# Designing a minibinder against a peroxiredoxin

The target is a glutathione-dependent peroxiredoxin from Alphaproteobacteria.

Target sequence: MAISQGDMLPEATLLRVGDNGPEPVELGSLAKGRKIVIFALPGAYTGTCTNAHVPSFIETKDEFTAKGVDEIICIAVNDPFVMDSWSRHTGADKAGITFLADSEANFTKSMGMDFSAPPAGLINRSKRYAMVVEDGKITALNLDDNPGVCETSCGKAVLEVA

Starting binder: SSDEEIAEQFRYSFPILIAYHVNDFDKADEEDREDIKERFKRVAKKFLKQQLEKIEEEDNEELYQIYEYYKDEFKKKLKELESR

This is the structural model for those sequences.
Amino acid sequence: MAISQGDMLPEATLLRVGDNGPEPVELGSLAKGRKIVIFALPGAYTGTCTNAHVPSFIETKDEFTAKGVDEIICIAVNDPFVMDSWSRHTGADKAGITFLADSEANFTKSMGMDFSAPPAGLINRSKRYAMVVEDGKITALNLDDNPGVCETSCGKAVLEVA
Amino acid sequence: SSDEEIAEQFRYSFPILIAYHVNDFDKADEEDREDIKERFKRVAKKFLKQQLEKIEEEDNEELYQIYEYYKDEFKKKLKELESR
Repeated sequence: MAISQGDMLPEATLLRVGDNGPEPVELGSLAKGRKIVIFALPGAYTGTCTNAHVPSFIETKDEFTAKGVDEIICIAVNDPFVMDSWSRHTGADKAGITFLADSEANFTKSMGMDFSAPPAGLINRSKRYAMVVEDGKITALNLDDNPGVCETSCGKAVLEVA
Repeated sequence: SSDEEIAEQFRYSFPILIAYHVNDFDKADEEDREDIKERFKRVAKKFLKQQLEKIEEEDNEELYQIYEYYKDEFKKKLKELESR
């Protein structure tokens, strides 16, 4: 069952690289009492993700802050080492965007946002979407049905509904 | 180049687009399949229209042949889904 606007954010344990290696991050803890933006994408180092989707949130970061967004979070089905390296590659780390790994795809599947394209080597990856979450409630959810474009899930479009 | 970017859209992005919607169709309950098939048609046709507009600006005969090939591949896949 796919999650929709108005639903509560599913509970999830994601991964990031901490001082002592991979460490868990509870998504619910990040959402509690805060206004956050989560965007998700098919994977680190892929073209649209690297050249359009992440940059669109870097470019709009200050505008989201002005609208009361406490944190912007990127989620992908990759291991946390890849996500950490990709955060530095894109400059998202310096922009203050949090990168979290959904390495087992459990969050992605609980959102109903998983897909596979085996000829491209994409297995149990996330669809391209973005959402505004207020105290754990999804108040806007924008999905791009063409995985090769960033349109409704891109920073400027999400800013309109933040 | 613009020509190479268009060719890459067909060679890499369009097959992923097709797999994306077919994967949803395969996983869907029977009652949802018609909606997914209609979404596939709409999204694929939008892609094809957008690329054709770019091809017309480039006036490159090879790109028209690439367009026709992938348009036919889309039609074949759609027909396969319609039979299921």

All structures and binding outcomes here are computed predictions, not measurements.

## Helix 1 and the target loops around Lys127 and Pro147

Round 1. With Leu17Lys and Asp24Gly, the binder likely ranks far below the starting design, which stays the template. Both positions lie on binder helix 1, where Leu17 rests against target Asn146 and Pro147 and Asp24 forms a salt bridge with target Lys127. The variant cannot be placed reliably. Charging a nonpolar contact and deleting an ion pair are both plausible causes.

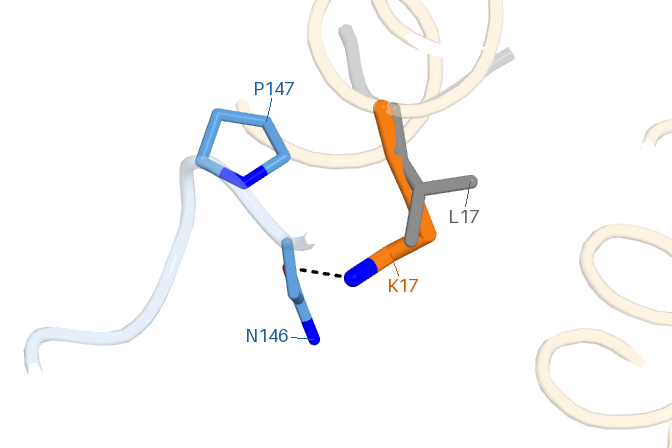
Leu17Lys beside target Asn146 and Pro147, with the old side chain gray, the new one orange and target residues blue. The close-ups each come from a single predicted structure, whose polar contacts are dashed; the text counts only contacts that most of the models share.

Round 2. Flag on Tyr20Met with Asp24Asn: a large predicted affinity loss. In the template, Tyr20 lies against target Phe115, Lys127, Asp145 and Pro147 and hydrogen bonds to the Asp144 backbone. Methionine lacks its ring and hydroxyl, and asparagine lacks the charge of Asp24. No dependable pose emerges to show which matters more.

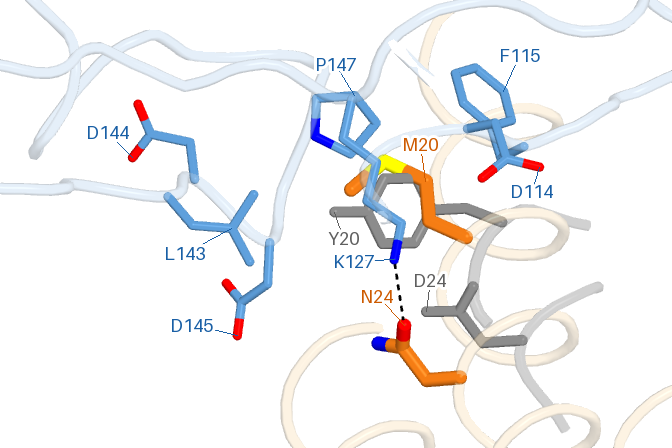
Tyr20Met and Asp24Asn among target Phe115, Lys127, Asp144, Asp145 and Pro147.

Round 3. Leu17Met with Arg42His against this target: predicted unfavorable. Met17 keeps target Pro147 but lets go of Asn146, while position 42, on binder helix 2, has no steady contact in either form. Binder Gln9 gains target Gly148, and Tyr20 moves its hydrogen bond to the target Arg128 backbone. However, binder Ile16 loses target Ala120, and His21 loses its bond to the target Asp145 backbone. Leucine may seat the helix better.

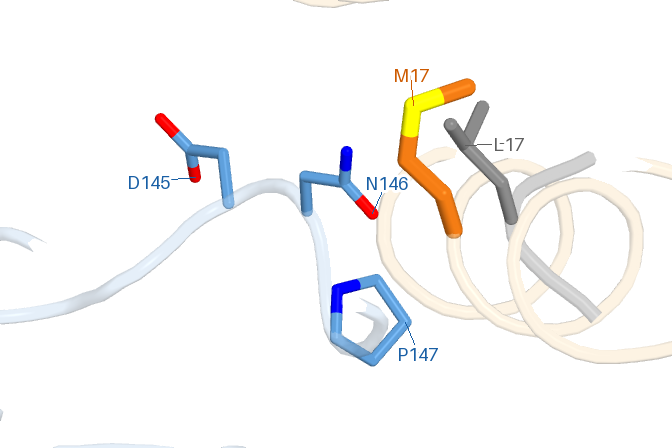
Leu17Met next to target Asp145, Asn146 and Pro147.

Round 4. With Tyr20Asp and Asn23Gly, the binder likely falls far below the template. Binder Asn23 normally touches target Phe115 and hydrogen bonds to the Ser116 backbone. Glycine removes that side chain, and Asp20 would put an acid near target Asp145. Either could explain why the variant finds no convincing position.

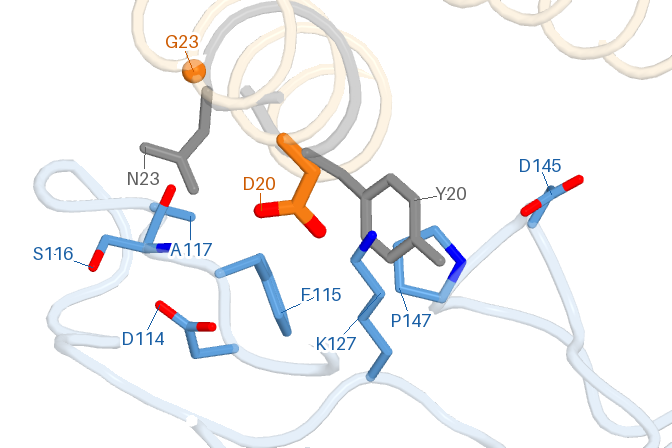
Tyr20Asp and Asn23Gly laid onto the template's pose, near target Phe115, Ser116, Lys127 and Asp145.

## The nonpolar patch at target Phe115 and its charged rim

Round 5. Flag on Ile16Glu with Arg39Glu: a steep drop in predicted affinity. Binder Ile16 occupies a nonpolar patch formed by target Phe115, Ala120, Leu122 and Pro147. Arg39, on helix 2, touches target Asp145 and sits near the like charge of Lys127. The variant's placement is uncertain, perhaps because one carboxylate would be buried and the other would face an acid.

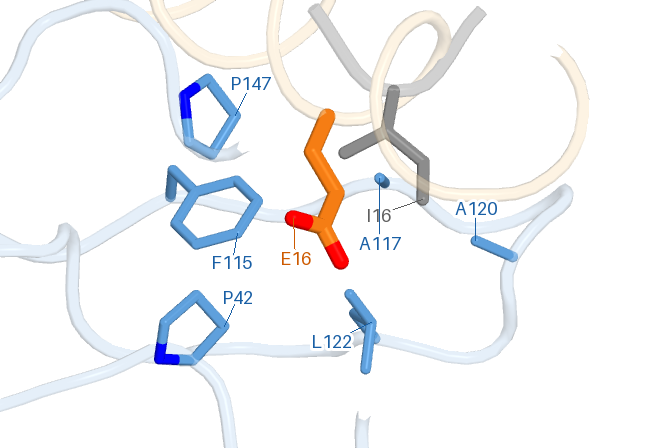
Ile16Glu facing target Phe115, Ala120, Leu122 and Pro147.

Round 6. Asp24Leu with Phe47His against this target: predicted strongly unfavorable. Leucine cannot make the salt bridge to target Lys127, and no reliable pose results. Binder Phe47, on helix 2, only grazes target Asn146. The lost ion pair is the more obvious suspect, though His47 could also disturb the binder's own fold.

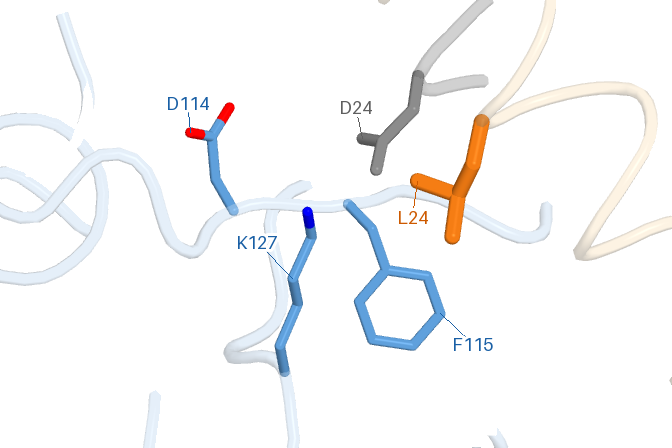
Asp24Leu laid onto the template's pose, beside target Asp114, Phe115 and Lys127.

Round 7. With Ile16Leu and Arg39Gln, the binder likely ranks below the template. Leu16 holds target Leu122 and Pro147 but loses Phe115 and Ala120. Gln39 removes the charge near target Lys127 and hydrogen bonds to Asp145, yet binder His21 comes away from that same aspartate. Thinner coverage of the patch and the loss of His21's contacts may outweigh any electrostatic relief.

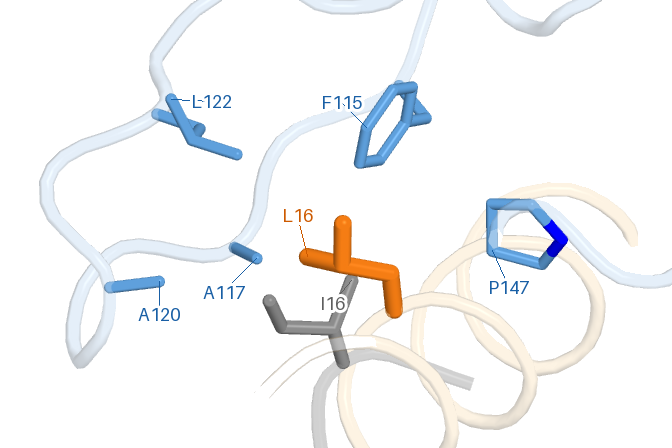
Ile16Leu among target Phe115, Ala120, Leu122 and Pro147.

Round 8. Flag on Tyr20Ala with Val43Ala: a predicted affinity loss. Ala20 reaches only target Phe115. On helix 2, Val43 lies against target Asp145 and Asn146, whereas alanine just brushes Asp145. The shorter side chains probably leave the interface underfilled. The contacts do not explain why this pair fares less badly than the earlier ones that replace Tyr20.

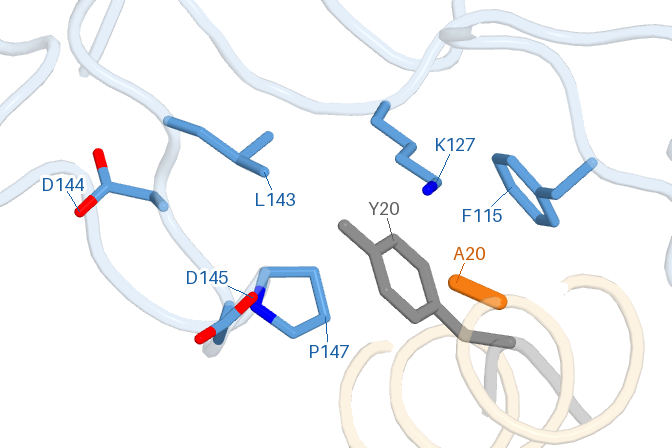
Tyr20Ala with target Phe115, Lys127, Asp145 and Pro147.

Round 9. Ile16Phe with Leu17Ile against this target: strongly unfavorable in the prediction. Phe16 gives up target Ala120 and adds Pro42 and Ala117, while Ile17 keeps target Asn146 but loses Pro147. A wider reach need not mean a better fit: the rigid ring may be too bulky, or isoleucine may branch too near the backbone to cover the proline.

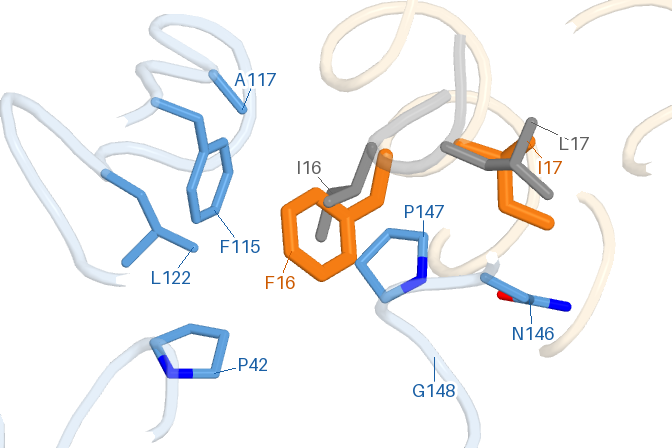
Ile16Phe and Leu17Ile with target Pro42, Phe115, Ala117, Asn146 and Pro147.

Round 10. With Asn23Lys and Arg39Tyr, the binder is expected to rank far below the template. It has no well-defined position on the target. Lysine is probably too long to reproduce asparagine's hydrogen bond to the target Ser116 backbone, and tyrosine brings a stiff, neutral ring to where a flexible cation meets target Asp145.

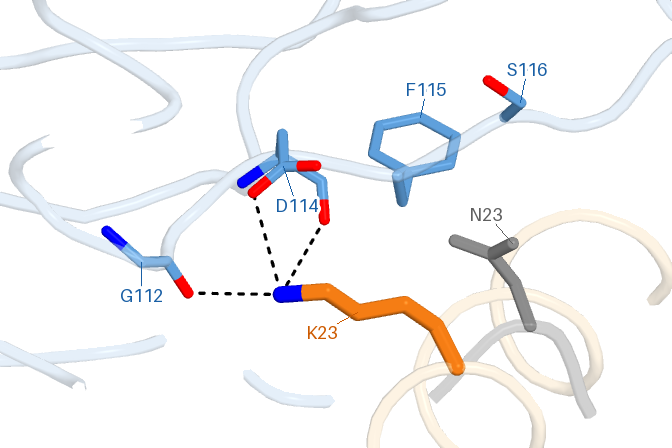
Asn23Lys near target Asp114, Phe115 and Ser116.

Round 11. Flag on Ile16Leu with Leu17His: a large loss of modelled affinity. This time Leu16 retains target Phe115 and misses only Ala120, and His17 touches target Asn146 and Pro147 as leucine does. Binder His21 and Arg39, however, no longer lie against target Asp145. A polar ring at 17 may meet the same neighbors while fitting them less well.

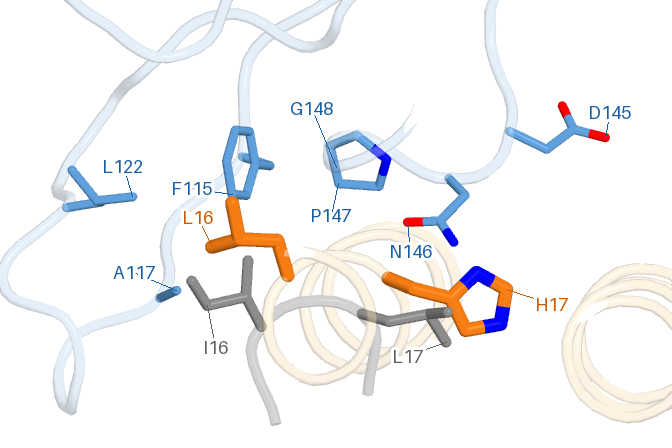
Ile16Leu and Leu17His beside target Phe115, Leu122, Asn146 and Pro147.

Round 12. Tyr20Phe with Arg39Tyr against this target: computed as strongly unfavorable. Phenylalanine keeps the ring but lacks the hydroxyl that can bond to the target Asp144 backbone. No trustworthy pose appears. Arg39Tyr is also part of the heavy loss in round 10, so the hydroxyl cannot be singled out.

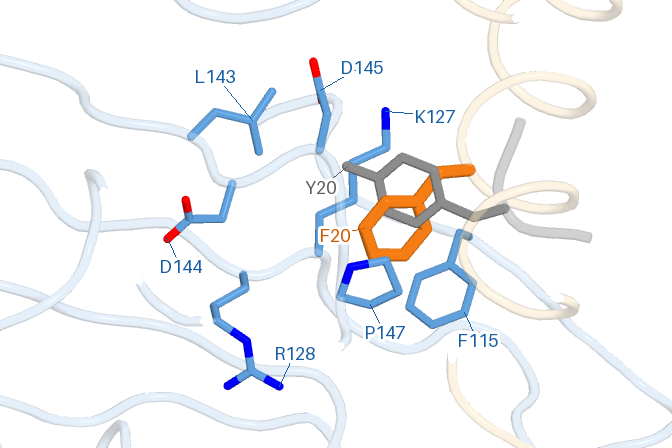
Tyr20Phe among target Phe115, Lys127, Arg128, Asp144 and Pro147.

Round 13. With Tyr20Asp and Asp24Arg, the binder likely ranks far below the template, which is still the starting design. Its placement is unresolved. In the template's geometry, Asp20 would sit near target Asp145 and Arg24 would face target Lys127, so repulsion could replace both an aromatic contact and a salt bridge.

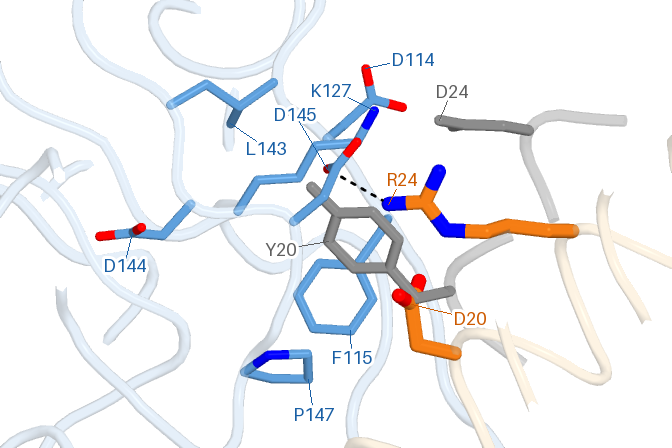
Tyr20Asp and Asp24Arg with target Asp114, Phe115, Lys127 and Asp145.

Round 14. Flag on Ile16Met with Ala19Gly: a predicted affinity gain. Met16 trades target Ala120 for Pro42 while holding Phe115, Leu122 and Pro147. Gly19 gives up alanine's contact with target Ala117 and only skims Phe115 and Ser116. Flexible, unbranched methionine may follow the patch more closely, and glycine may ease the helix's approach, but their effects are not separated.

Binder Gln9 now bonds to the target Gly148 backbone, and Tyr20 switches from the backbone of target Asp144 to that of Arg128. Both shifts also occur in round 3, so they do not guarantee a gain. Ile16Met and Ala19Gly are carried forward in the new template.

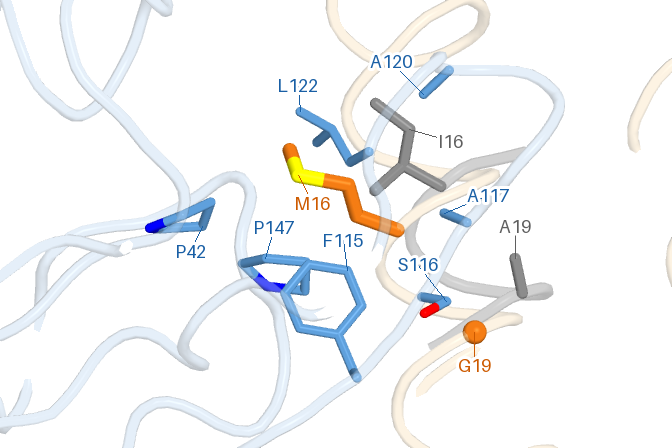
Ile16Met and Ala19Gly with target Pro42, Phe115, Ala117, Leu122 and Pro147.

## The flanks of the binding face

Round 15. Ser13Phe with Tyr20Phe against this target: predicted strongly unfavorable relative to the new template. Binder Ser13 lightly touches target Thr48, Pro147 and Gly148. Phe13 leans on Gly148, and binder Gln9 loses its hydrogen bond there. Phe20 keeps the ring contacts but not the bond to target Arg128. Binder Tyr12 and Pro15 pick up target Ala120 and Pro119 while Leu17 loses target Asn146, which suggests an unhelpful shift of the helix.

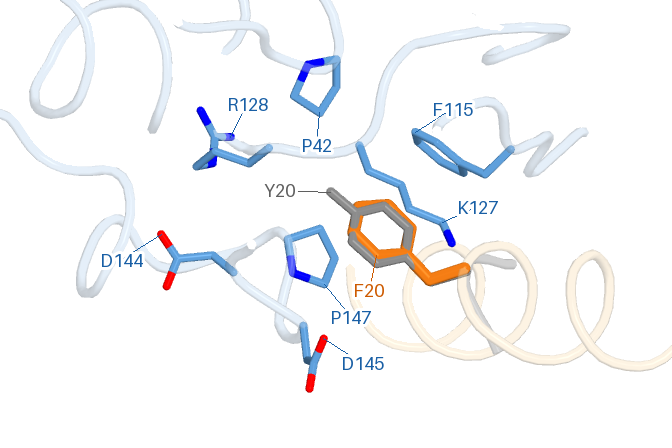
Tyr20Phe beside target Phe115, Lys127, Arg128, Asp145 and Pro147.

Round 16. With His21Phe and Phe47Leu, the binder likely ranks below the template. Phe21 still touches target Asp145 but has no ring nitrogen to bond to its backbone, and position 47 stays marginal. Binder Arg39 gains a salt bridge to that aspartate, while Leu17 loses target Asn146 and Asn23 loses its bond to target Ser116. The new ion pair apparently does not compensate, and neither change is kept.

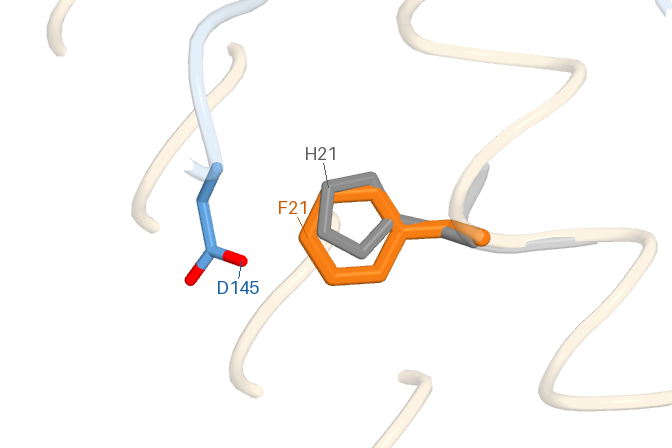
His21Phe next to target Asp145.

Round 17. Flag on Tyr12Glu with Lys27Arg: a gain in predicted affinity. Binder Tyr12 hardly reaches target Ala120, whereas Glu12 lies against target Thr46 and hydrogen bonds to the backbone of Gly47, in a target helix. A backbone amide is a natural partner for a carboxylate. Binder Met16 also gains target Thr46.

Farther along helix 1, Arg27 keeps lysine's salt bridge to target Asp114 and adds a bond to its backbone, despite approaching the like charge of target Lys127. Either flank or both may supply the gain, and both changes are kept.

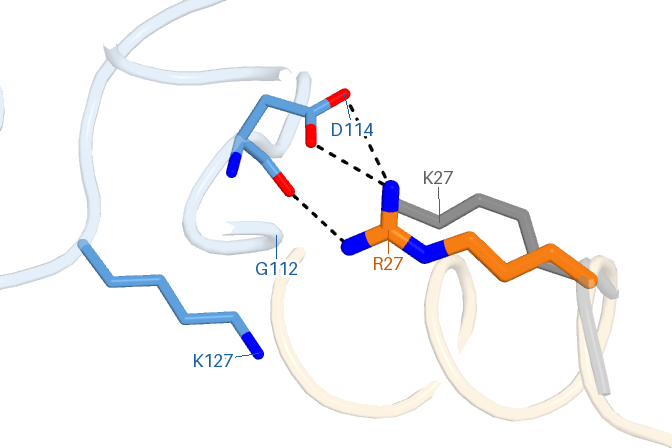
Lys27Arg with target Gly112, Asp114 and Lys127.

## The whole interface

The best design comes from round 17 and carries Tyr12Glu, Ile16Met, Ala19Gly and Lys27Arg. It is predicted to rank far above the start, with a confidently modelled interface.

Final binder: SSDEEIAEQFRESFPMLIGYHVNDFDRADEEDREDIKERFKRVAKKFLKQQLEKIEEEDNEELYQIYEYYKDEFKKKLKELESR

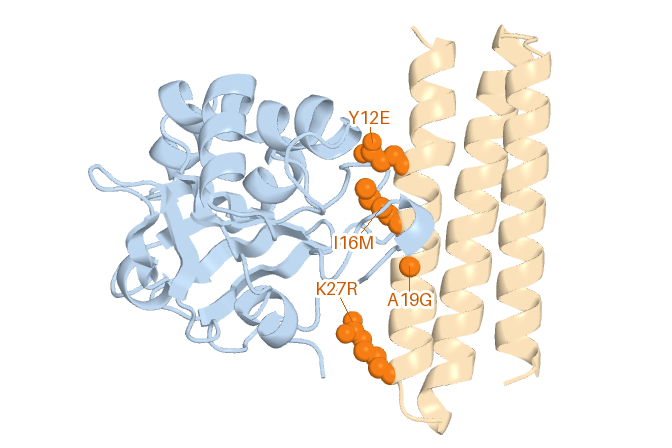
The final complex, with the target pale blue, the binder pale orange and side chains that differ from the start as orange spheres.

The predictions favor a helix that covers the target's nonpolar patch and hydrogen bonds to the exposed backbone around it. Because every change comes paired with another, preferences at single positions are inferences.

Binder positions 16, 17 and 20 carry the center. The favored set is a flexible methionine at 16 reaching target Pro42, Phe115 and Leu122, a leucine at 17 over target Asn146 and Pro147, and a tyrosine at 20 offering both ring and hydroxyl. Glycine at 19 is accepted alongside Met16, and Val43 supports the interface from helix 2.

Around this center, the predictions favor polar side chains that reach target backbone: binder Gln9, Glu12, His21, Asn23 and Arg27. They also favor complementary charges, with binder Asp24 facing target Lys127 and Arg27 facing target Asp114. Every variant lacking Asp24 loses a reliable pose.

They disfavor designs that put charge at 16 or 17, add rings at 13, 16, 17 or 39, or replace Tyr20, His21, Asn23 or Asp24. Nor do they reward removing every apparent flaw: binder Arg39 sits near the like charge of target Lys127, yet every pair of changes that replaces it is predicted to bind worse.